The target is 50S ribosomal protein L29 from Candidatus Peregrinibacteria, a component of the large ribosomal subunit. The site is a mostly helical surface, mixing hydrophobic and polar side chains, with an adjoining loop.

Target sequence: MTKQTSIAELRRMQIKDLLGEIRAQEHTVSKLRLGVKLRKEKDTAKYRGEKRQLARMCTVLAEKQTEELPAQKPGSTVSVSQKSAAKHAHSPSKKS

The binder is a 112-residue nanobody, numbered sequentially along its chain.

Starting binder sequence: EVQLVESGGGLVQAGGSLRLSCVASGIGANTDAMAWYRQPPGNERDWVATIVYSQLDYADSVKGRFTVSRDNAKNTLYLQMNSLEPEDTATYYCWDLERQIWGQGTLVTVSS

In silico complex, binder last:
């Protein structure tokens, strides 16, 4: 029932969906951590397993950002790179 | 709209330290799901670190030397960079994963 999503499935997710999965997994880990601290949850291997899954999700997220963000992706980024420094950037980098 | 502004870049000698800041401003701004990227001169943008909710993750090349943190009250993301190497020379960007926006970048130059 609580089957962990495979790394292959995580890699197929869009970033938006993966963020949702990470939020849910973090909630699960937090509940287990609290349960362990309060001696309500005795299965520390379950807690560690869910932490590892969360770490895996975060690693996949970083991979997606590298793969889905080539050198310059058009989008909401408003960097004003139309001002070419045709000559040279000068700054009066004086002594002290 | 939400804007991201990096600062704190500069010239530093190898072995040195630098702390970068990324301020998120505008209506709805937050730092819930953020990442740091860097673009070395003449190269593609590389992932450096991610902070999503309470989860932190780092690229192997910076693990142990860089630390990401945030100050929610200021909507500010930090990158503490220690033991800097010339290979860390790059323009550093923050990235908002939910809003899919980049900051303008801040240049870090590490001289040997």
């Amino acid at each position: 029932m609580t089957k962990q999503t495979s790394i292959a499935e995580l890699r197929r997710m869009q970033i938006k969906d993966l963020l949702g999965e990470i939020r849910a997994q973090e909630h699960t880990v937090s509940k287990l951590r609290l349960g362990v601290k309060l001696r309500k949850e005795k299965d520390t291997a379950k807690y560690r397993g869910e932490k590892r899954q969360l770490a895996r999700m975060c690693t996949v997220l970083a991979e997606k950002q590298t793969e889905e963000l080539p050198a310059q992706k058009p989008g909401s980024t408003v960097s004003v790179s139309q001002k070419s420094a045709a000559k040279h950037a000068h700054s009066p980098s004086k002594k002290s | 709209e939400v804007q991201l502004v990096e600062s704190g870049g500069g010239l530093v000698q190898a072995g040195g330290s630098l702390r970068l800041s990324c301020v998120a401003s505008g209506i709805g701004a937050n730092t819930d799901a953020m990442a740091w990227y860097r673009q070395p001169p003449g190269n593609e943008r590389d992932w450096v670190a991610t902070i999503v909710y309470s989860q932190l993750d780092y690229a192997d090349s910076v693990k142990g030397r860089f630390t990401v943190s945030r100050d929610n009250a200021k909507n500010t993301l930090y990158l503490q960079m220690n033991s800097l190497e010339p290979e860390d020379t790059a323009t550093y960007y923050c990235w908002d994963l939910e809003r899919q926006i980049w900051g303008q970048g801040t240049l870090v130059t590490v001289s040997s």

All structures and outcomes here are model predictions, unverified by measurement. Each variant is built on and compared with the template, the best design so far. Replaced residues always belong to the binder, and the partners they touch belong to the target.

## Variant 1: position 53

This variant has glutamate in place of Tyr53, a CDR2 residue lying against the target's Ile22 and Arg23. The replacement is predicted to leave the binder's hold much looser. No reliable pose emerges, but a small charged group is probably a poor substitute for a ring covering nonpolar carbon atoms.

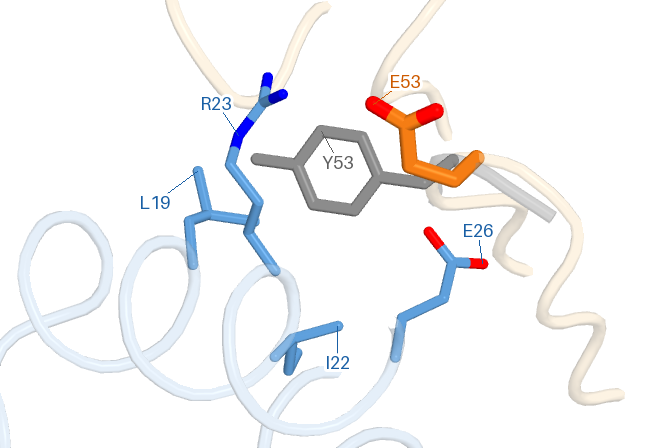
Glutamate (orange) in place of Tyr53 (gray), overlaid on the template pose near the target's Ile22, Arg23 and Glu26 (blue). These views use one predicted model apiece and draw its polar contacts as dashes; the text counts only contacts that most of the models share.

## Variant 2: positions 53, 54 and 101

Phenylalanine stands in place of Tyr53, aspartate in place of Ser54, and phenylalanine in place of Ile101. Tyr53 covers Ile22 and Arg23, Ser54 hydrogen-bonds to Glu26, and Ile101 has no lasting partner. The expected effect on affinity is detrimental. The pose is uncertain; aspartate may repel Glu26, though no single replacement can be blamed.

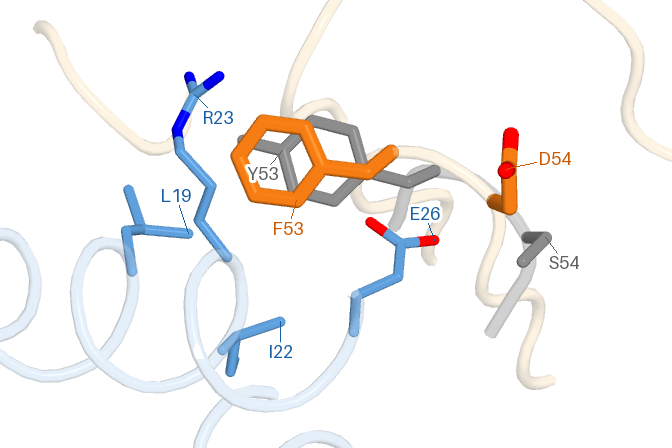
Phenylalanine in place of Tyr53 and aspartate in place of Ser54, near the target's Ile22, Arg23 and Glu26.

## Variant 3: positions 54, 55 and 95

Tyrosine goes in place of both Ser54 and Gln55, and asparagine in place of Trp95. Ser54 and Gln55 hydrogen-bond to Glu26, Gln55 also rests on Leu54 and Cys58, and Trp95 grazes Gln65. The variant shows poorer predicted binding. Its placement is unresolved, but adjacent rings may crowd the CDR2 turn.

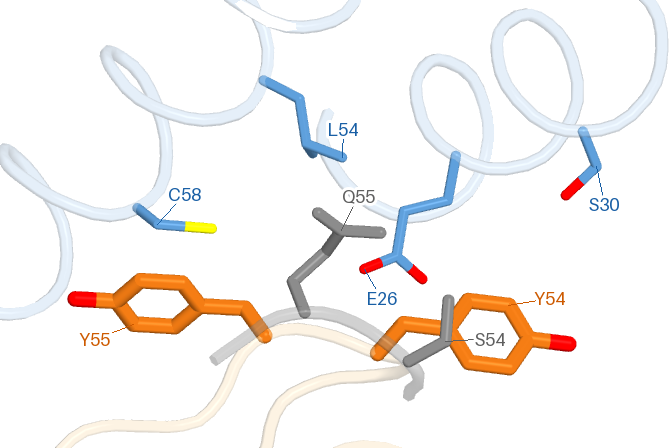
Tyrosines in place of Ser54 and Gln55, near the target's Glu26, Leu54 and Cys58.

## Variant 4: position 50

Leucine in place of Thr50 alters a CDR2 residue that only brushes the target's Gln65. It is likely, by prediction, to be detrimental to binding. The model settles on no pose, and so faint an original contact explains little. A small polar side chain may suit this spot better.

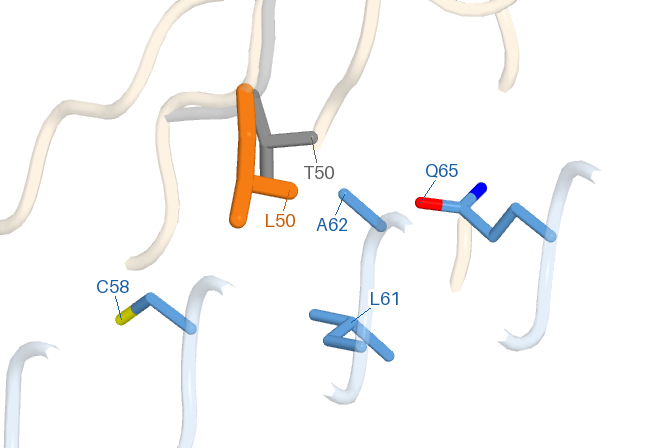
Leucine in place of Thr50, overlaid on the template pose near the target's Leu61, Ala62 and Gln65.

## Variant 5: positions 53, 95 and 97

Here aspartate is in place of Tyr53, methionine in place of Trp95, and tyrosine in place of Leu97. Tyr53 meets Ile22 and Arg23, Trp95 skims Gln65, and Leu97 in CDR3 nestles against Leu19, Leu61 and Gln65. Together they sharply decrease computed affinity, leaving no dependable pose. Losing the ring at 53 could suffice, judging by variant 1.

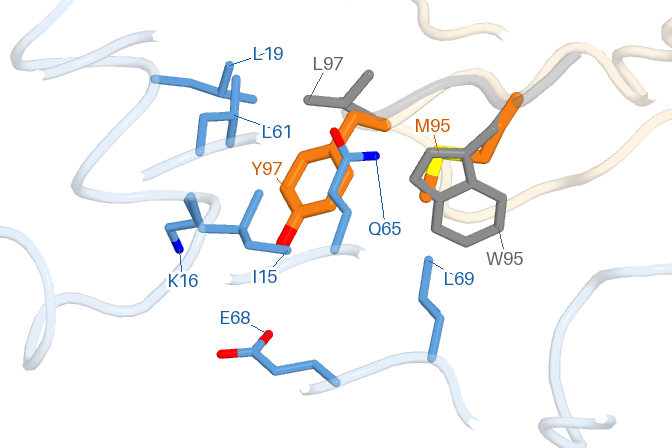
Tyrosine in place of Leu97 and methionine in place of Trp95, overlaid on the template pose near the target's Leu19, Leu61 and Gln65.

## Variant 6: position 97

Threonine in place of Leu97 shortens the side chain that reaches the target's Leu19, Leu61 and Gln65. In the model, this variant performs worse than the template. The new contacts are uncertain, but threonine presumably covers the target's leucines less well.

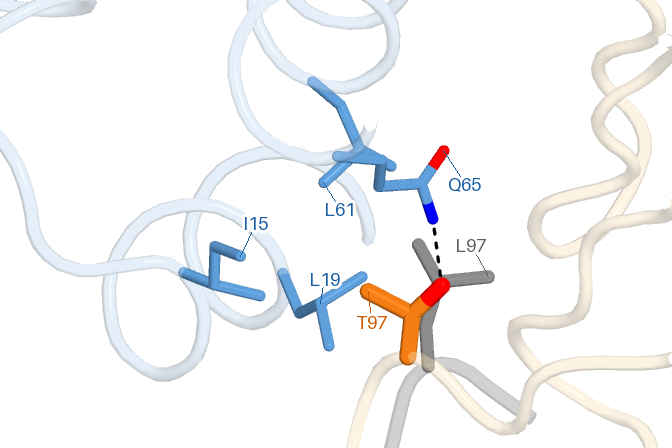
Threonine in place of Leu97, near the target's Leu19, Leu61 and Gln65.

## Variant 7: position 53

Arginine in place of Tyr53 brings a positive charge to the residue facing Ile22 and Arg23. The predicted hold is much looser, with no trustworthy pose. Since both signs of charge fare badly, the loss of aromatic packing is the likelier common cause.

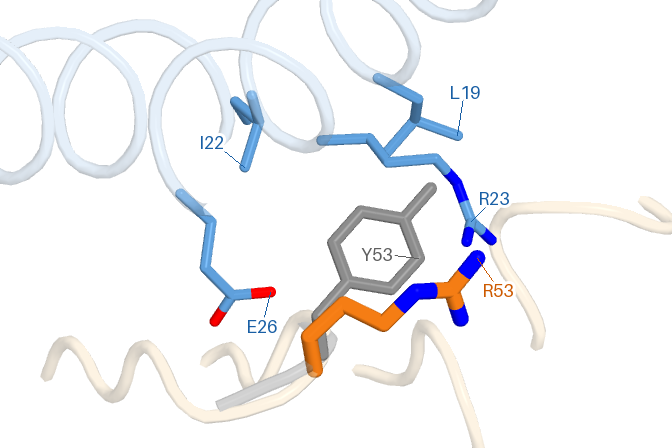
Arginine in place of Tyr53, overlaid on the template pose near the target's Ile22, Arg23 and Glu26.

## Variant 8: position 55

Alanine in place of Gln55 trims a side chain that bonds to the target's Glu26 and leans on its Leu54 and Cys58. The expected effect on affinity is strongly detrimental. No pose is well defined, but a methyl group offers no hydrogen bond and probably too little reach.

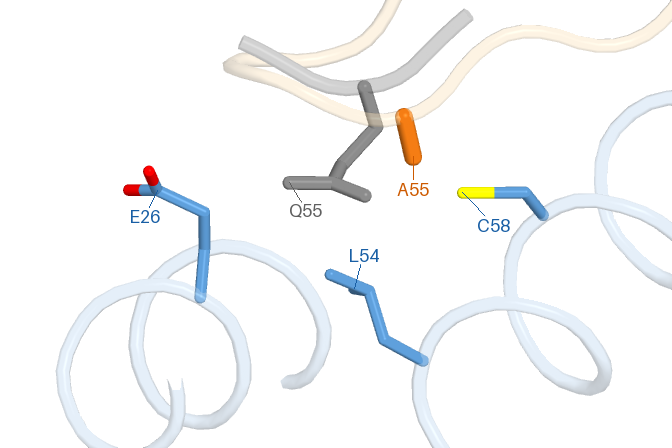
Alanine in place of Gln55, near the target's Glu26, Leu54 and Cys58.

## Variant 9: position 55

Arginine in place of Gln55 puts a longer, charged residue by the same Glu26, Leu54 and Cys58. This variant shows poorer modelled binding, though the loss is smaller than with alanine. Its pose is unclear. Length may preserve some packing while fitting less well than glutamine.

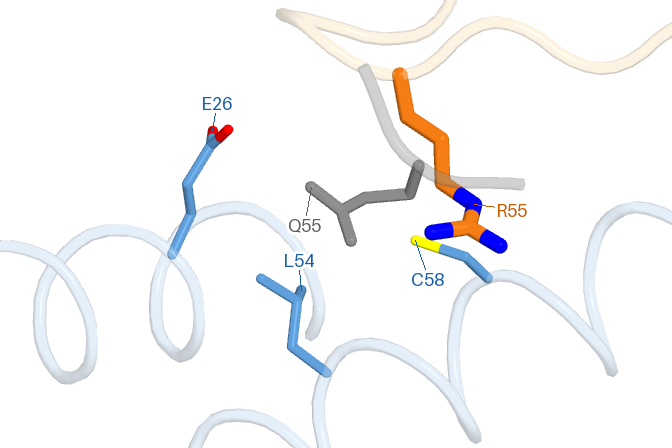
Arginine in place of Gln55, near the target's Glu26, Leu54 and Cys58.

## Variant 10: positions 52, 97 and 99

The replacements are tyrosine in place of Val52, glycine in place of Leu97, and lysine in place of Arg99. Val52 and Leu97 share the target's Leu19, Leu97 also meets Leu61 and Gln65, and Arg99 lacks a stable contact. The set is predicted to be very detrimental to binding, and yields no convincing pose. Bulk at 52 and a cavity at 97 could each disrupt the hydrophobic patch.

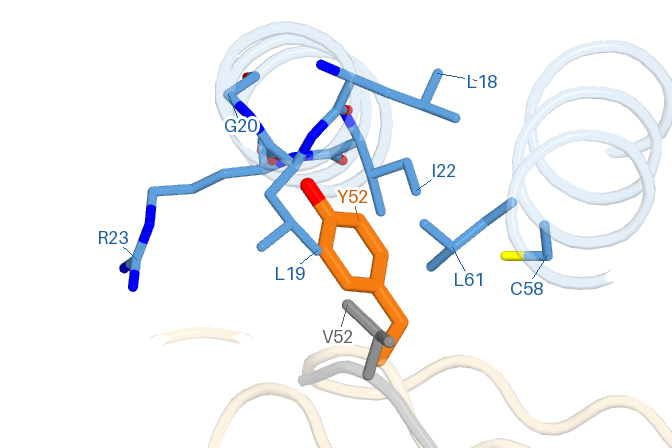
Tyrosine in place of Val52, overlaid on the template pose near the target's Leu19, Ile22 and Leu61.

## Variant 11: positions 55, 97 and 100

Phenylalanine is in place of Gln55, threonine in place of Leu97, and leucine in place of Gln100. Gln55 engages Glu26, Leu54 and Cys58; Leu97 engages Leu19, Leu61 and Gln65; Gln100 hardly reaches Ile15. The combination decreases predicted affinity. The pose remains undetermined, and threonine at 97 is already unfavorable alone, so little is learned about the others.

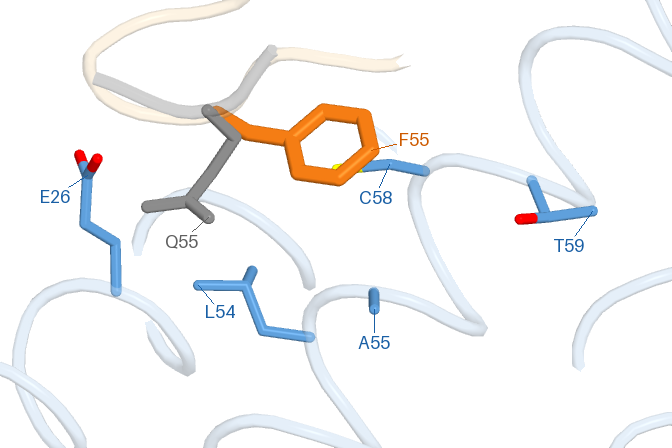
Phenylalanine in place of Gln55, overlaid on the template pose near the target's Glu26, Leu54 and Cys58.

## Variant 12: position 57

Asparagine in place of Asp57 neutralizes a CDR2 residue with no persistent target contact. In the model, the variant performs better than the template and takes over that role. Asn57 hydrogen-bonds to the backbone of the target's Cys58. Its amide can donate a hydrogen bond where a carboxylate cannot, and is probably less costly to bury.

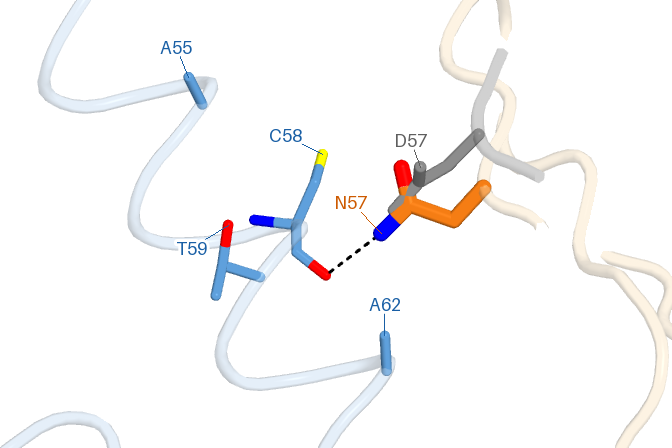
Asparagine in place of Asp57, near the target's Cys58, Thr59 and Ala62.

## Variant 13: positions 53, 57 and 100

This variant has phenylalanine in place of Tyr53, leucine in place of Asn57, and tyrosine in place of Gln100. In the current template, Tyr53 only grazes Glu26, Asn57 bonds to Cys58, and Gln100 lies against Lys73 with a backbone-to-backbone hydrogen bond. The predicted hold is tighter, and all three replacements carry forward.

Phe53 covers Ile22, Arg23 and Glu26, Leu57 sits on Cys58 and Leu61, and Tyr100 meets Lys16. The binder's Tyr37 and Trp102 let go of the target's Leu69. Broader hydrophobic coverage of the helices plausibly outweighs the losses, though the credit cannot be divided.

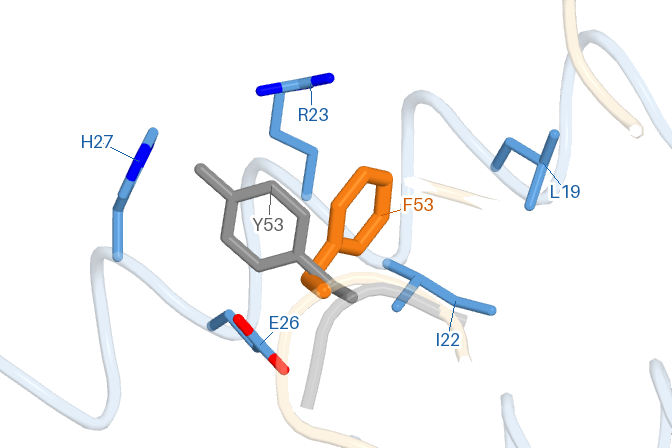
Phenylalanine in place of Tyr53, near the target's Ile22, Arg23 and Glu26.

## Variant 14: positions 50, 57 and 100

Asparagine goes in place of Thr50, isoleucine in place of Leu57, and aspartate in place of Tyr100. Thr50 now rests on and hydrogen-bonds to Gln65, Leu57 spans Cys58 and Leu61, and Tyr100 touches Lys16. The expected effect on affinity is severely detrimental.

Asn50 keeps the hydrogen bond without the packing, Ile57 reaches only Cys58, and Asp100 finds no partner. The binder shifts, parting its Trp47 from a bond with Gln65 and its Val52 from Leu19. A looser fit around the target's Leu61 and Gln65 may be responsible.

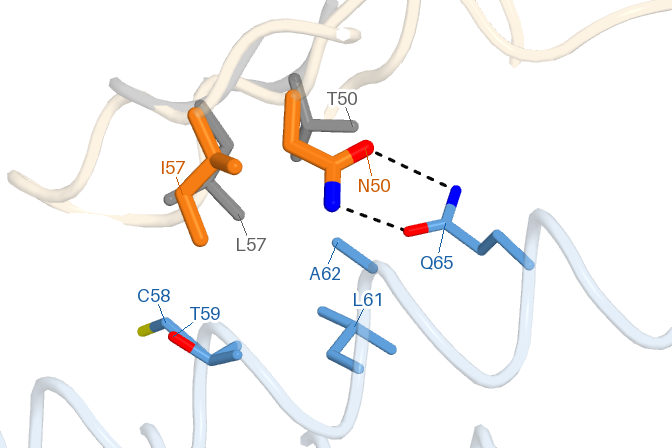
Isoleucine in place of Leu57 and asparagine in place of Thr50, with the template overlaid on the new pose, near the target's Cys58, Leu61 and Gln65.

## Variant 15: positions 33, 97 and 98

Phenylalanine stands in place of Ala33, isoleucine in place of Leu97, and leucine in place of Glu98. Ala33 in CDR1 touches Leu19, Leu97 bridges Leu19 and Leu61, and Glu98 forms a salt bridge with Arg23. The variant shows much poorer predicted binding.

Phe33 merely brushes Leu19 and Arg23, Ile97 keeps only Leu19, and Leu98 is unengaged. The binder's Val52 loses Leu61 and its Phe53 loses Ile22. New hydrogen bonds from framework Gln39 and Arg45 to the target's Thr77 and Ser76 apparently cannot repay the lost packing and salt bridge.

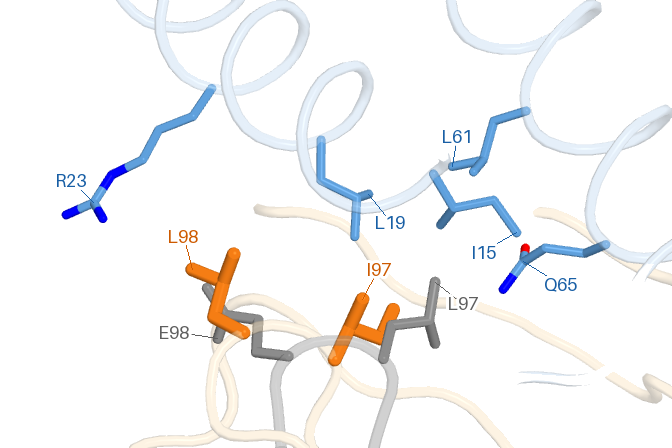
Isoleucine in place of Leu97 and leucine in place of Glu98, near the target's Leu19, Arg23 and Leu61.

## Variant 16: positions 33, 54 and 100

Proline is in place of Ala33, glycine in place of Ser54, and lysine in place of Tyr100. The old residues contact Leu19, Glu26 and Lys16 respectively, Ser54 through hydrogen bonding. The set is predicted to benefit binding and becomes the template.

None of the new residues holds a steady contact. The binder's Val52 moves from Leu19 to Ile22, and Gln55 loses its bond to Glu26. These contacts do not explain the gain; proline and glycine might favor a better loop shape.

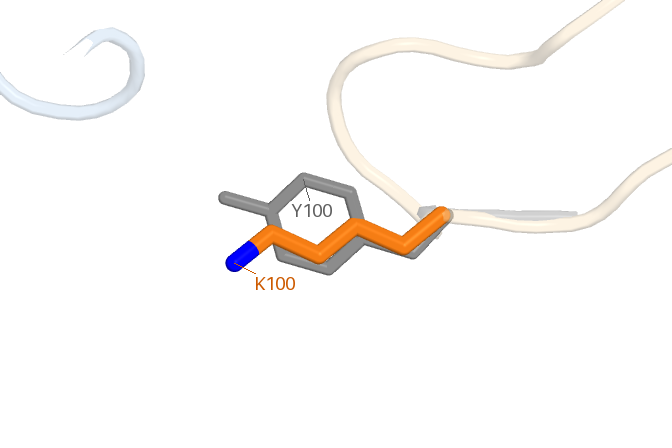
Lysine in place of Tyr100, with the earlier binder overlaid on the new pose and no target residue near enough to draw.

## Variant 17: positions 35, 53 and 57

The replacements are isoleucine in place of Ala35, tyrosine in place of Phe53, and phenylalanine in place of Leu57. Ala35 skims Gln65, Phe53 covers Ile22, Arg23 and Glu26, and Leu57 meets Cys58 and Leu61. Together they greatly decrease computed affinity.

Ile35 presses on Gln65, but Tyr53 loses Glu26 and Phe57 loses Leu61. In the shifted pose, the binder's Tyr37 gains Leu69 and Lys100 pairs with Glu68. Meanwhile its Trp47 gives up the bond to Gln65, Gln55 leaves Cys58, and Glu98 parts from Arg23. Added bulk probably pushes the binder off its seat.

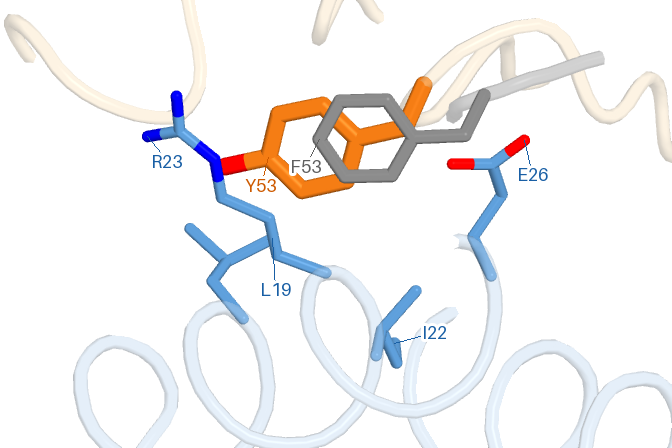
Tyrosine in place of Phe53, near the target's Ile22, Arg23 and Glu26.

## Variant 18: positions 35, 52 and 57

Here proline is in place of Ala35, asparagine in place of Val52, and methionine in place of Leu57. Ala35 lightly touches Gln65, Val52 lies on Ile22 and Leu61, and Leu57 on Cys58 and Leu61. In the model, the variant performs far worse than the template, with no credible pose. Proline may distort its strand, and asparagine may sit badly among hydrophobic partners.

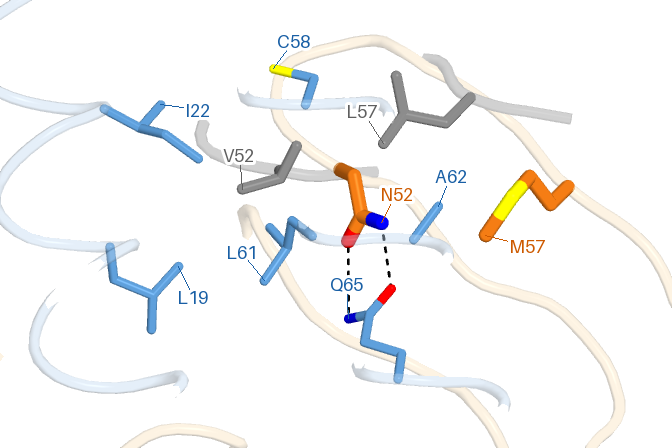
Asparagine in place of Val52 and methionine in place of Leu57, near the target's Ile22, Cys58 and Leu61.

## Variant 19: positions 52, 55 and 95

Leucine goes in place of both Val52 and Gln55, and methionine in place of Trp95. Val52 touches Ile22 and Leu61, Gln55 touches Leu54 and Cys58, and Trp95 now rests on Pro70. The predicted hold is much looser. Met95 retains Pro70, but the binder's Leu52 keeps only Ile22 and its Leu55 only the target's Leu54. Shape seems to matter beyond hydrophobicity.

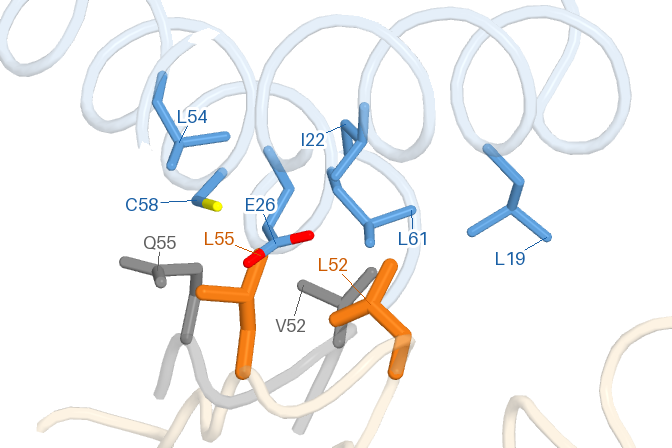
Leucines in place of Val52 and Gln55, near the target's Ile22, Leu54, Cys58 and Leu61.

## The best design

Variant 16 is the best overall, with a confidently modelled interface and far better predicted binding than the start. It differs from the start by Pro33, Phe53, Gly54, Leu57 and Lys100.

Final binder sequence: EVQLVESGGGLVQAGGSLRLSCVASGIGANTDPMAWYRQPPGNERDWVATIVFGQLLYADSVKGRFTVSRDNAKNTLYLQMNSLEPEDTATYYCWDLERKIWGQGTLVTVSS

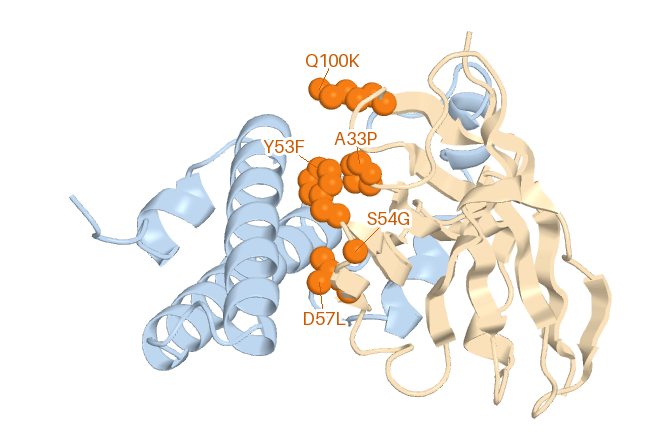
The final complex, with the target pale blue, the binder pale orange, and side chains that differ from the start as orange spheres.

## What the target wants

The predictions favor closely fitted packing across the target's helices. In the binder, that means an aromatic ring at 53, phenylalanine in the best design, over Ile22, Arg23 and Glu26. Val52 covers Ile22 and Leu61, Gln55 reaches Leu54 and Cys58, Leu57 spans Cys58 and Leu61, and Leu97 meets Leu19.

Polar anchors complete the fit: the binder's Thr50 and Trp47 hydrogen-bond to Gln65, and its acidic Glu98 pairs with Arg23. Along the target's loop, the binder's Tyr37, Trp95 and Trp102 gather on Pro70, Glu44 touches Leu69, and Trp102 also meets Lys73 and bonds to the backbone of Ala71. Binder positions 33, 54 and 100 appear to need no direct contact.

The predictions disfavor charge at binder position 53, alanine or arginine at 55, leucine at 50 and threonine at 97, each tried alone. Neutral asparagine is preferred to aspartate at 57. Evidence from combined replacements, which is less certain, argues against reshaping Val52 or Leu57, altering Ala35, or trading the central packing and salt bridge for contacts at the edge of the site.